Researcher: The target is the ATP synthase epsilon chain from Elusimicrobiota.

Target sequence: MSKKLTLNLITPEKQLISNREADMVVLPALLGEMGILPGHIKTIVQLGMGSLRYKNDGKEEEFAVLGGFAEVLHNVVNVFAEGADLADEIDEEVEKQKIKAVKESLSRKDADIDFELAEIEIKQAIARMKVKKRHM

Starting nanobody, numbered sequentially: DVQLQASGGGSVQAGGSLRLSCVASQNTSNFYYMGWYRQVPGSQRERVALIIGGSTKYAGSVEGRFTISRDNAKNSIYLQMNNLKPEDSAVYYCRALAEDEYWGQGTQVTVSS

Modelled complex:
Amino acid sequence: MSKKLTLNLITPEKQLISNREADMVVLPALLGEMGILPGHIKTIVQLGMGSLRYKNDGKEEEFAVLGGFAEVLHNVVNVFAEGADLADEIDEEVEKQKIKAVKESLSRKDADIDFELAEIEIKQAIARMKVKKRHM
Amino acid sequence: DVQLQASGGGSVQAGGSLRLSCVASQNTSNFYYMGWYRQVPGSQRERVALIIGGSTKYAGSVEGRFTISRDNAKNSIYLQMNNLKPEDSAVYYCRALAEDEYWGQGTQVTVSS
């Protein structure tokens, strides 16, 4: 009997993956990549920024995930991401322009500057670009 | 891959100065941001100084005494530390964000009374 996982990928804006069958899911856990197979014990995983991948019957899909957490229970993997992007849809030039814009906003004297937010935005753009390069 | 080599630490009397250096293995003009952090054993690393683009930010405890700078011709960033206090004693780490996040190995600063 072939066991499958059920994968859900949810962001504040929408659900990107709904009840998708998977043989295996790789999560970008905070301390490194974590592989989930059917029969995995119940766990809650804190996510970093990185690659979420799943395989089903020899086919793989890849997303950039920008933090959040995942819940694994009864072969259901629920990923609650702060942001997520399909790797194929990431445009590296767009991400480079986002970084440029952040740098420009910090250099303006009368701008409302948040260096912590700027760091997060830059790291998010870099994470997306890194996933895109891995995917290609 | 980027490697960062931190140096310039040492022992100094309170009120003294030190200049930390961090040399990168590749062109620092491509770095999105750079900074200096410090850590006392048993504590989390704290941000000391940060440079993003042309803008700098300092921890309140070091503002006016420390200056972060970069010299892209030497692939280096620096931390000039003036009027050092015993509470500045820590291992200092440089950090850079390019295609990935990189940390130097650390350099010990010890300030005696």

Modeller: All structures and binding effects here are computed estimates, untested by experiment.

Researcher: What happens with the nanobody swaps phenylalanine 31 to glutamate in CDR1 and serine 55 to methionine in CDR2?

Modeller: Predicted binding is reduced. Phe31 only grazes target Lys103, but Ser55 hydrogen-bonds to the backbone of target Leu106 and rests against that residue and Phe115. Methionine cannot keep that bond, though the mutant has no reliable docked structure to confirm the cause.

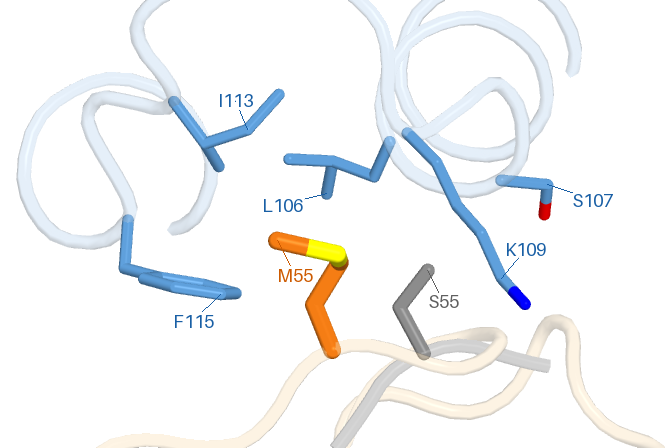
Serine 55 to methionine near target Leu106 and Phe115, with the old side chain gray, the new one orange and target residues blue. Each close-up shows one of several predicted models, with close polar atoms joined by dashes; the description keeps to bonds found in a majority of the models.

Researcher: And tyrosine 32 to phenylalanine with tyrosine 33 to aspartate, both in CDR1?

Modeller: This mutant is less likely to bind, by the model, and its placement is uncertain. Tyr32 lies against target Ile99, Ile122 and Ile126, while Tyr33 hydrogen-bonds to target Glu119. Aspartate would put one negative charge beside another, a plausible cause.

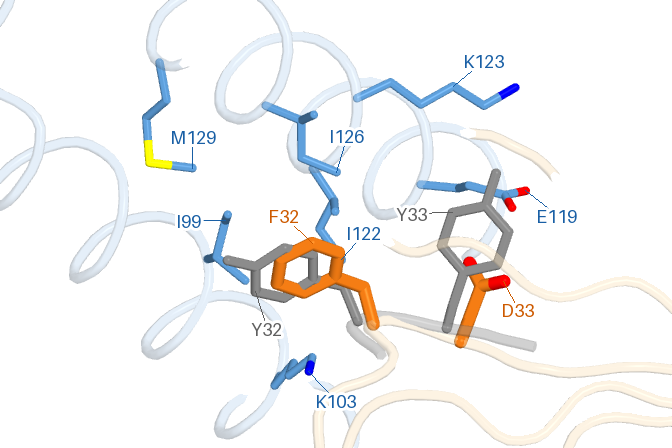
Tyrosine 32 to phenylalanine and tyrosine 33 to aspartate, near target Ile99, Glu119 and Ile122.

Researcher: What about tyrosine 32 to glutamine alone?

Modeller: Predicted binding is improved, making this the running best. Gln32 still touches all three isoleucines and adds a hydrogen bond to target Lys103, so its polar tip appears to suit the edge of this hydrophobic patch. Elsewhere, binder Leu50 meets target Phe115, and binder Glu101 forms a salt bridge with target Lys123.

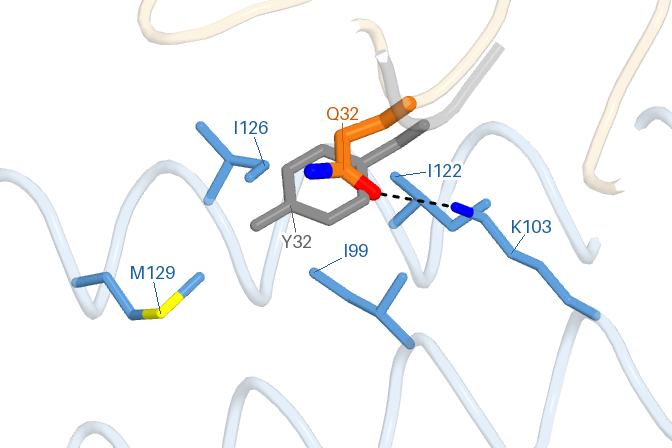
Tyrosine 32 to glutamine among target Ile99, Lys103, Ile122 and Ile126.

Researcher: With Gln32 kept, how do isoleucine 52 to valine in CDR2 and arginine 95 to isoleucine in CDR3 fare?

Modeller: They are expected to reduce affinity sharply, and no dependable complex emerges. Ile52 covers target Leu106 and Phe115, and Arg95 pairs with target Glu119. Valine has less reach and isoleucine no charge, so either could be responsible.

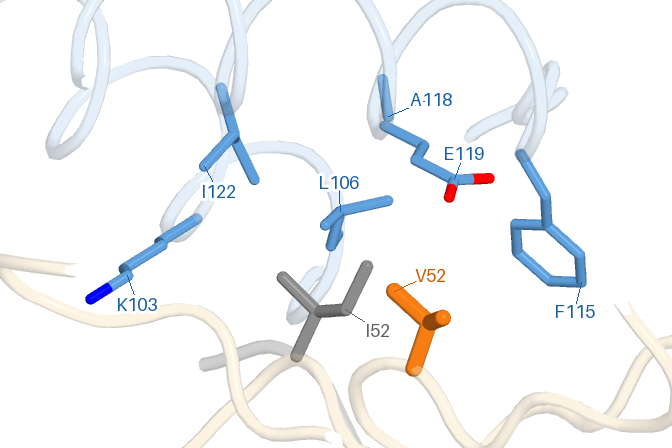
Isoleucine 52 to valine near target Leu106 and Phe115.

Researcher: What of glycine 53 to proline in CDR2 with arginine 95 to alanine?

Modeller: The predicted effect is strongly negative, with no trustworthy binding position. Gly53 hardly reaches target Lys103, but proline could distort its loop. Alanine gives up the salt bridge to target Glu119, a loss apparently not offset by removing a positive charge near target Lys123.

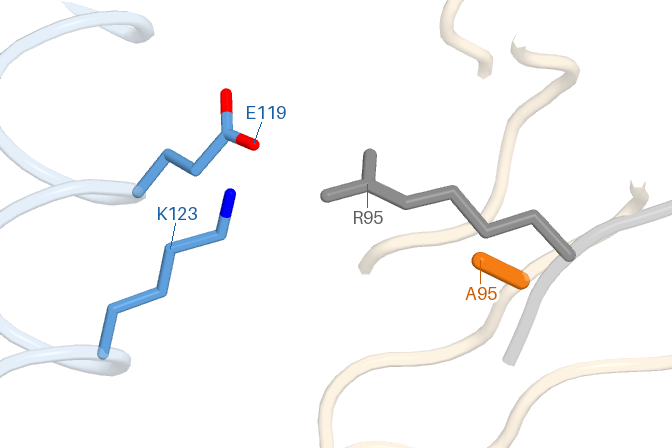
Arginine 95 to alanine beside target Glu119 and Lys123.

Researcher: And isoleucine 52 to proline by itself?

Modeller: Predicted binding is greatly reduced, and the model cannot settle the nanobody in place. This one swap suffices, probably because proline constrains the backbone and offers target Leu106 and Phe115 less hydrophobic surface.

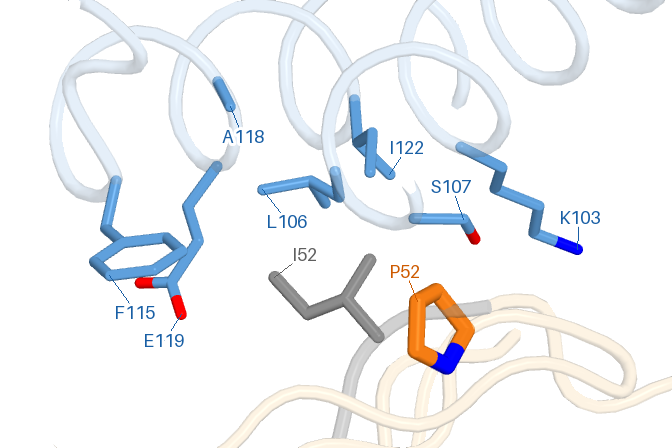
Isoleucine 52 to proline near target Leu106, Phe115 and Ile122.

Researcher: What does glycine 53 to aspartate do?

Modeller: Predicted binding is essentially unchanged. Asp53 turns a glancing contact with target Lys103 into a salt bridge, and binder Ile52 gains contact with target Lys103 and Ile122. The cost of stripping water from the charges may cancel the gain. Gly53 stays.

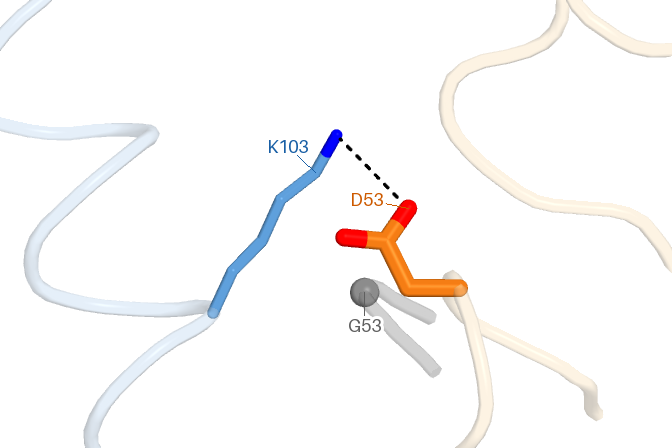
Glycine 53 to aspartate beside target Lys103.

Researcher: How about tyrosine 33 to phenylalanine with glutamate 101 to aspartate in CDR3?

Modeller: The pair is expected to enhance affinity, and both enter the running best. Phe33 loses the hydrogen bond to target Glu119 but still leans on it, and trades contact with target Lys123 for Phe115. Asp101 keeps the salt bridge to Lys123. Since binder Arg47 also loses its bridge to Glu119, the contacts do not readily explain the gain, and neither swap can take sole credit.

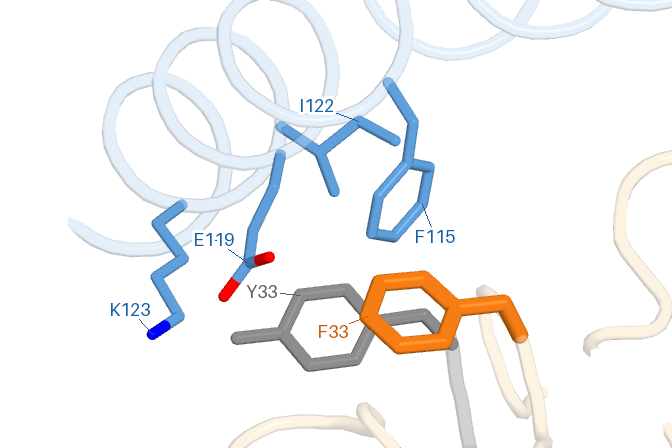
Tyrosine 33 to phenylalanine near target Phe115, Glu119 and Lys123.

Researcher: From there, what about phenylalanine 31 to glutamine with arginine 95 to serine?

Modeller: Binding becomes far less likely, by the model, which finds no convincing arrangement. Phe31 only brushes target Lys103, whereas Arg95 supplies a salt bridge to target Glu119. Its replacement by isoleucine, alanine or serine accompanies a steep predicted loss, which implicates that bridge, although a second swap is present each time.

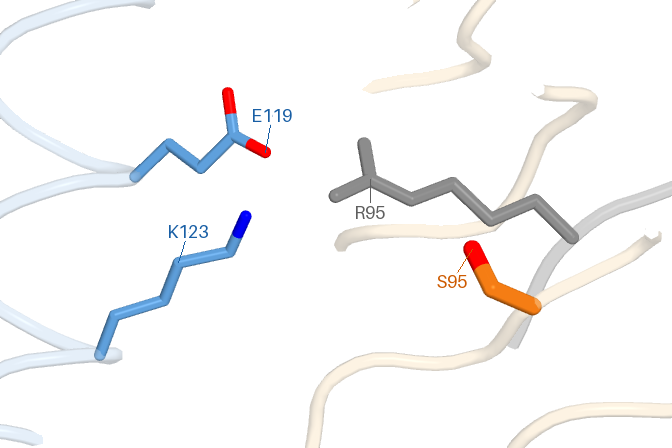
Arginine 95 to serine near target Glu119 and Lys123.

Researcher: And phenylalanine 33 to leucine with glutamate 99 to tyrosine in CDR3?

Modeller: The predicted effect is about neutral, so neither is kept. Leu33 touches target Glu119 but lets go of Phe115, which binder Ile52 and Ser55 now contact. Tyr99 lies along target Lys130, which glutamate scarcely reaches. Gains and losses may balance.

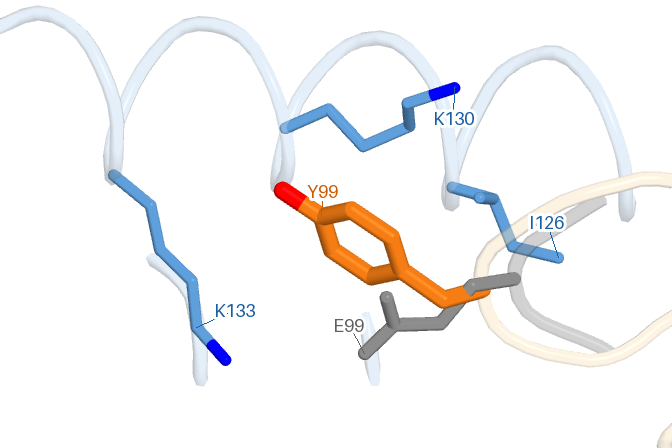
Glutamate 99 to tyrosine near target Ile126 and Lys130.

Researcher: What comes of glutamine 32 to phenylalanine with serine 55 to tyrosine?

Modeller: Expected affinity falls steeply, and the docking is unreliable. In the running best, Gln32 hydrogen-bonds to target Lys103 and Ser55 to target Ser107. Phenylalanine cannot make the first bond, and tyrosine may be too bulky for the second.

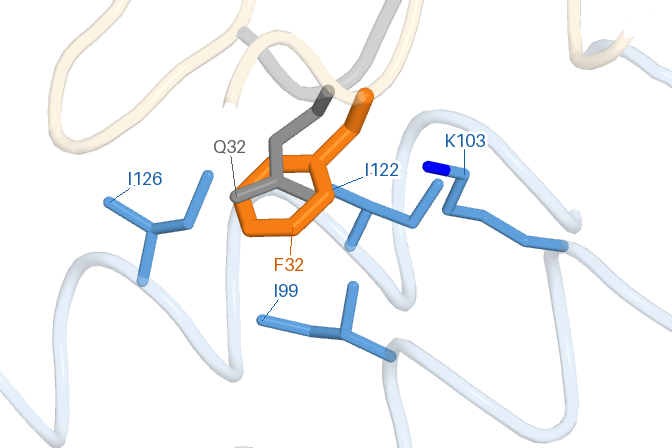
Glutamine 32 to phenylalanine near target Ile99, Lys103 and Ile122.

Researcher: How do leucine 97 to phenylalanine and glutamate 99 to aspartate, both in CDR3, compare?

Modeller: Predicted binding is improved, and the running best takes both. Phe97 meets the same target residues as leucine, Ile122, Lys123 and Ile126, perhaps covering this helical surface more fully. Asp99 hydrogen-bonds through its backbone to target Lys130. Binder Phe33 also reaches Ile122, and binder Arg47 regains its bridge to target Glu119, so the benefit may be spread around.

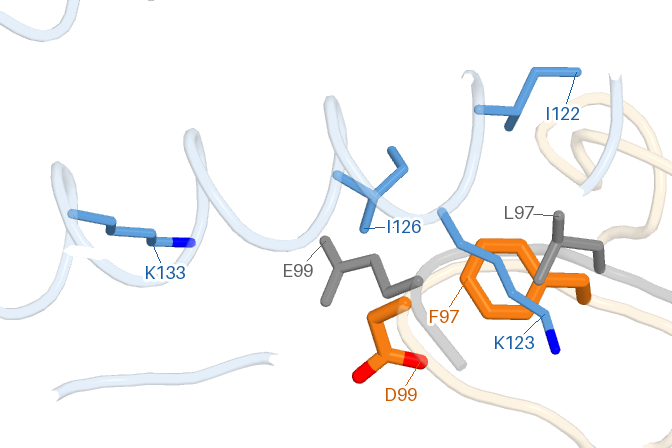
Leucine 97 to phenylalanine and glutamate 99 to aspartate, near target Ile122, Lys123 and Ile126.

Researcher: What about leucine 50 to threonine and lysine 57 to asparagine in CDR2?

Modeller: Expected affinity stays about level, and neither is adopted. Both positions still touch target Phe115, but Thr50 loses target Glu119. Asn57 gives up lysine's salt bridge to target Asp112 and its hydrogen bond to the backbone of target Asp110. Those loop contacts may be too exposed to water to contribute much.

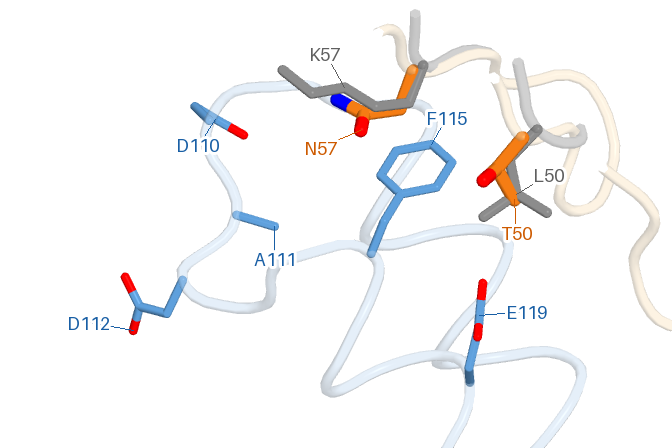
Leucine 50 to threonine and lysine 57 to asparagine, near target Asp110, Asp112 and Phe115.

Researcher: Suppose glutamine 32 to tyrosine and phenylalanine 97 to leucine restore those starting residues?

Modeller: The predicted effect is strongly negative. Tyr32 touches the target's isoleucine patch but lacks the hydrogen bond to Lys103, while Leu97 keeps the same neighbors with a smaller side chain. Binder Arg47 also loses a bridge to target Asp112. This fits the earlier gain from glutamine, but leaves the share of Phe97 unresolved.

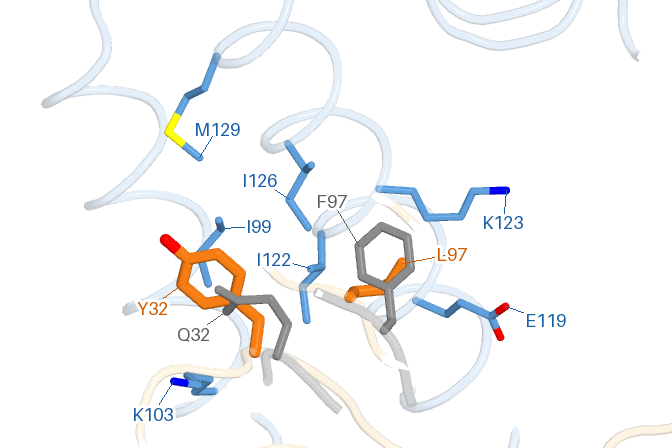
Glutamine 32 to tyrosine and phenylalanine 97 to leucine, near target Lys103, Ile122 and Ile126.

Researcher: And phenylalanine 33 to glycine with phenylalanine 97 to isoleucine?

Modeller: By the model, this mutant is less likely to bind. Both rings sit against target Ile122 and Lys123. Gly33 makes no lasting contact, Ile97 only skims the helix, and binder Asp99 loses its bond to target Lys130. Thinner hydrophobic coverage is the likely reason.

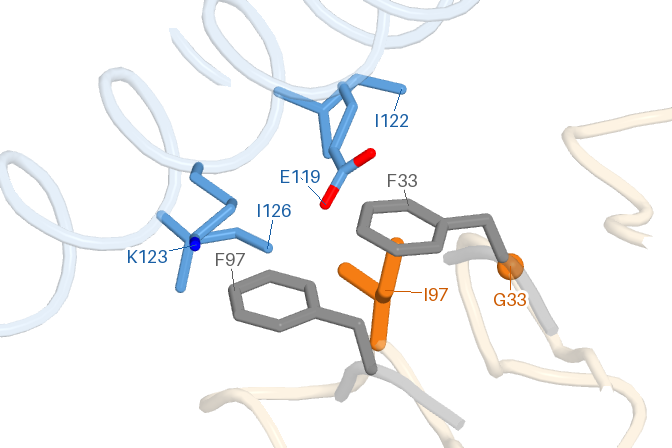
Phenylalanine 33 to glycine and phenylalanine 97 to isoleucine, near target Glu119, Ile122 and Ile126.

Researcher: What happens with isoleucine 52 to leucine and aspartate 99 to glutamate?

Modeller: They are expected to reduce affinity. Leu52 keeps target Leu106 and Phe115 and adds Ala118, Glu119 and Ile122, while Glu99 retains the backbone bond to target Lys130. Binder Arg47 loses its bridge to target Asp112, which may hint at a shifted fit, but the contacts give no clear explanation.

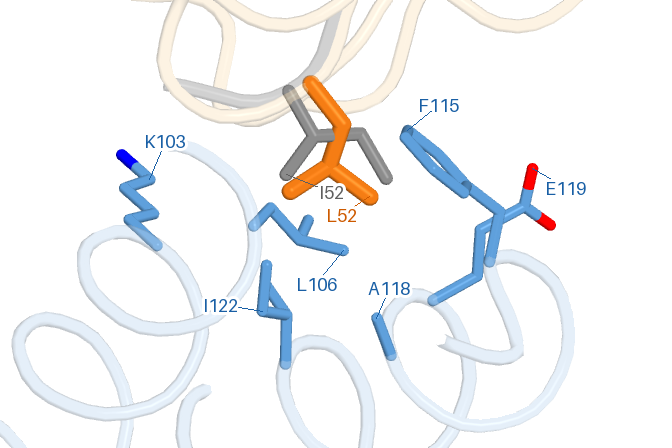
Isoleucine 52 to leucine near target Leu106, Phe115, Ala118 and Ile122.

Researcher: What about threonine 28 to isoleucine in CDR1?

Modeller: Predicted binding is effectively unchanged. Neither side chain makes steady contact with the target, so Thr28 stays.

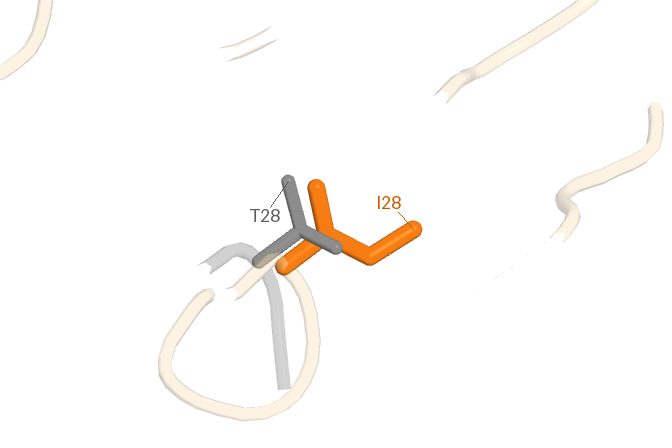
Threonine 28 to isoleucine, with no target residue close enough to draw.

Researcher: And aspartate 99 to tyrosine?

Modeller: Predicted binding is reduced. Tyr99 rests against target Ile126 and Lys130 but loses the backbone bond, and binder Arg47 and Lys57 lose polar contacts with the target's loop. Tyrosine is tolerated earlier, alongside Leu33, when it replaces a loosely engaged glutamate. Here it displaces an aspartate that may position CDR3 better.

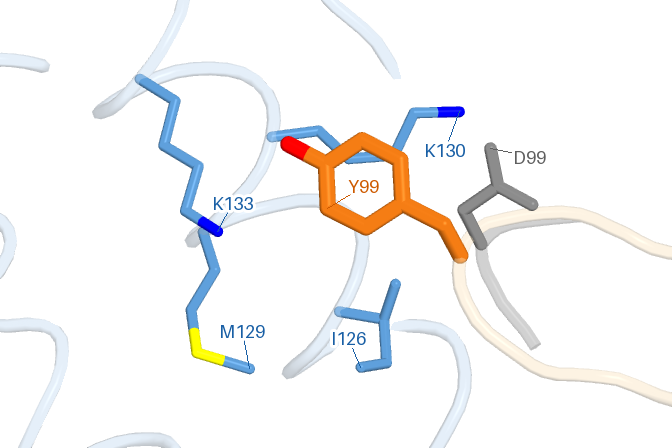
Aspartate 99 to tyrosine near target Ile126 and Lys130.

Researcher: Which design is best overall?

Modeller: The one with Gln32, Phe33, Phe97, Asp99 and Asp101. Its predicted binding is greatly improved over the start, and its interface is modelled with confidence.

Final sequence: DVQLQASGGGSVQAGGSLRLSCVASQNTSNFQFMGWYRQVPGSQRERVALIIGGSTKYAGSVEGRFTISRDNAKNSIYLQMNNLKPEDSAVYYCRAFADDDYWGQGTQVTVSS

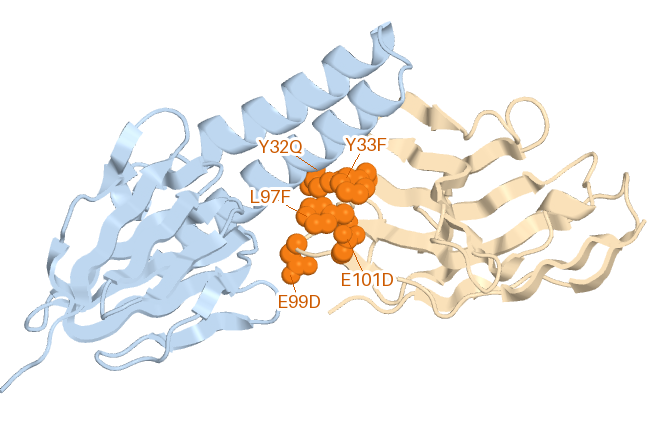
The whole final complex, with the target pale blue, the binder pale orange and side chains that differ from the start as orange spheres.

Researcher: What does this target want from a binder?

Modeller: The predictions favor hydrophobic cover for its helices, with polar partners alongside. Binder Phe33 and Phe97 cover the surface around target Ile122, Lys123 and Ile126, while Ile52 and a small, hydrogen-bonding Ser55 fit against target Leu106 and Phe115. Gln32 has the clearest individual support, touching the isoleucines while bonding to target Lys103. Binder Arg95, joined by framework Arg47, answers target Glu119, and the short acids Asp99 and Asp101 sit by target Lys130 and Lys123.

The predictions disfavor proline at binder position 52 and tyrosine in place of Gln32 or Asp99. Paired swaps also argue against removing Arg95, enlarging Ser55, putting aspartate or glycine at 33, or using valine or leucine at 52. Binder positions 28, 50 and 57 look more forgiving, and an added salt bridge at 53 brings no predicted gain.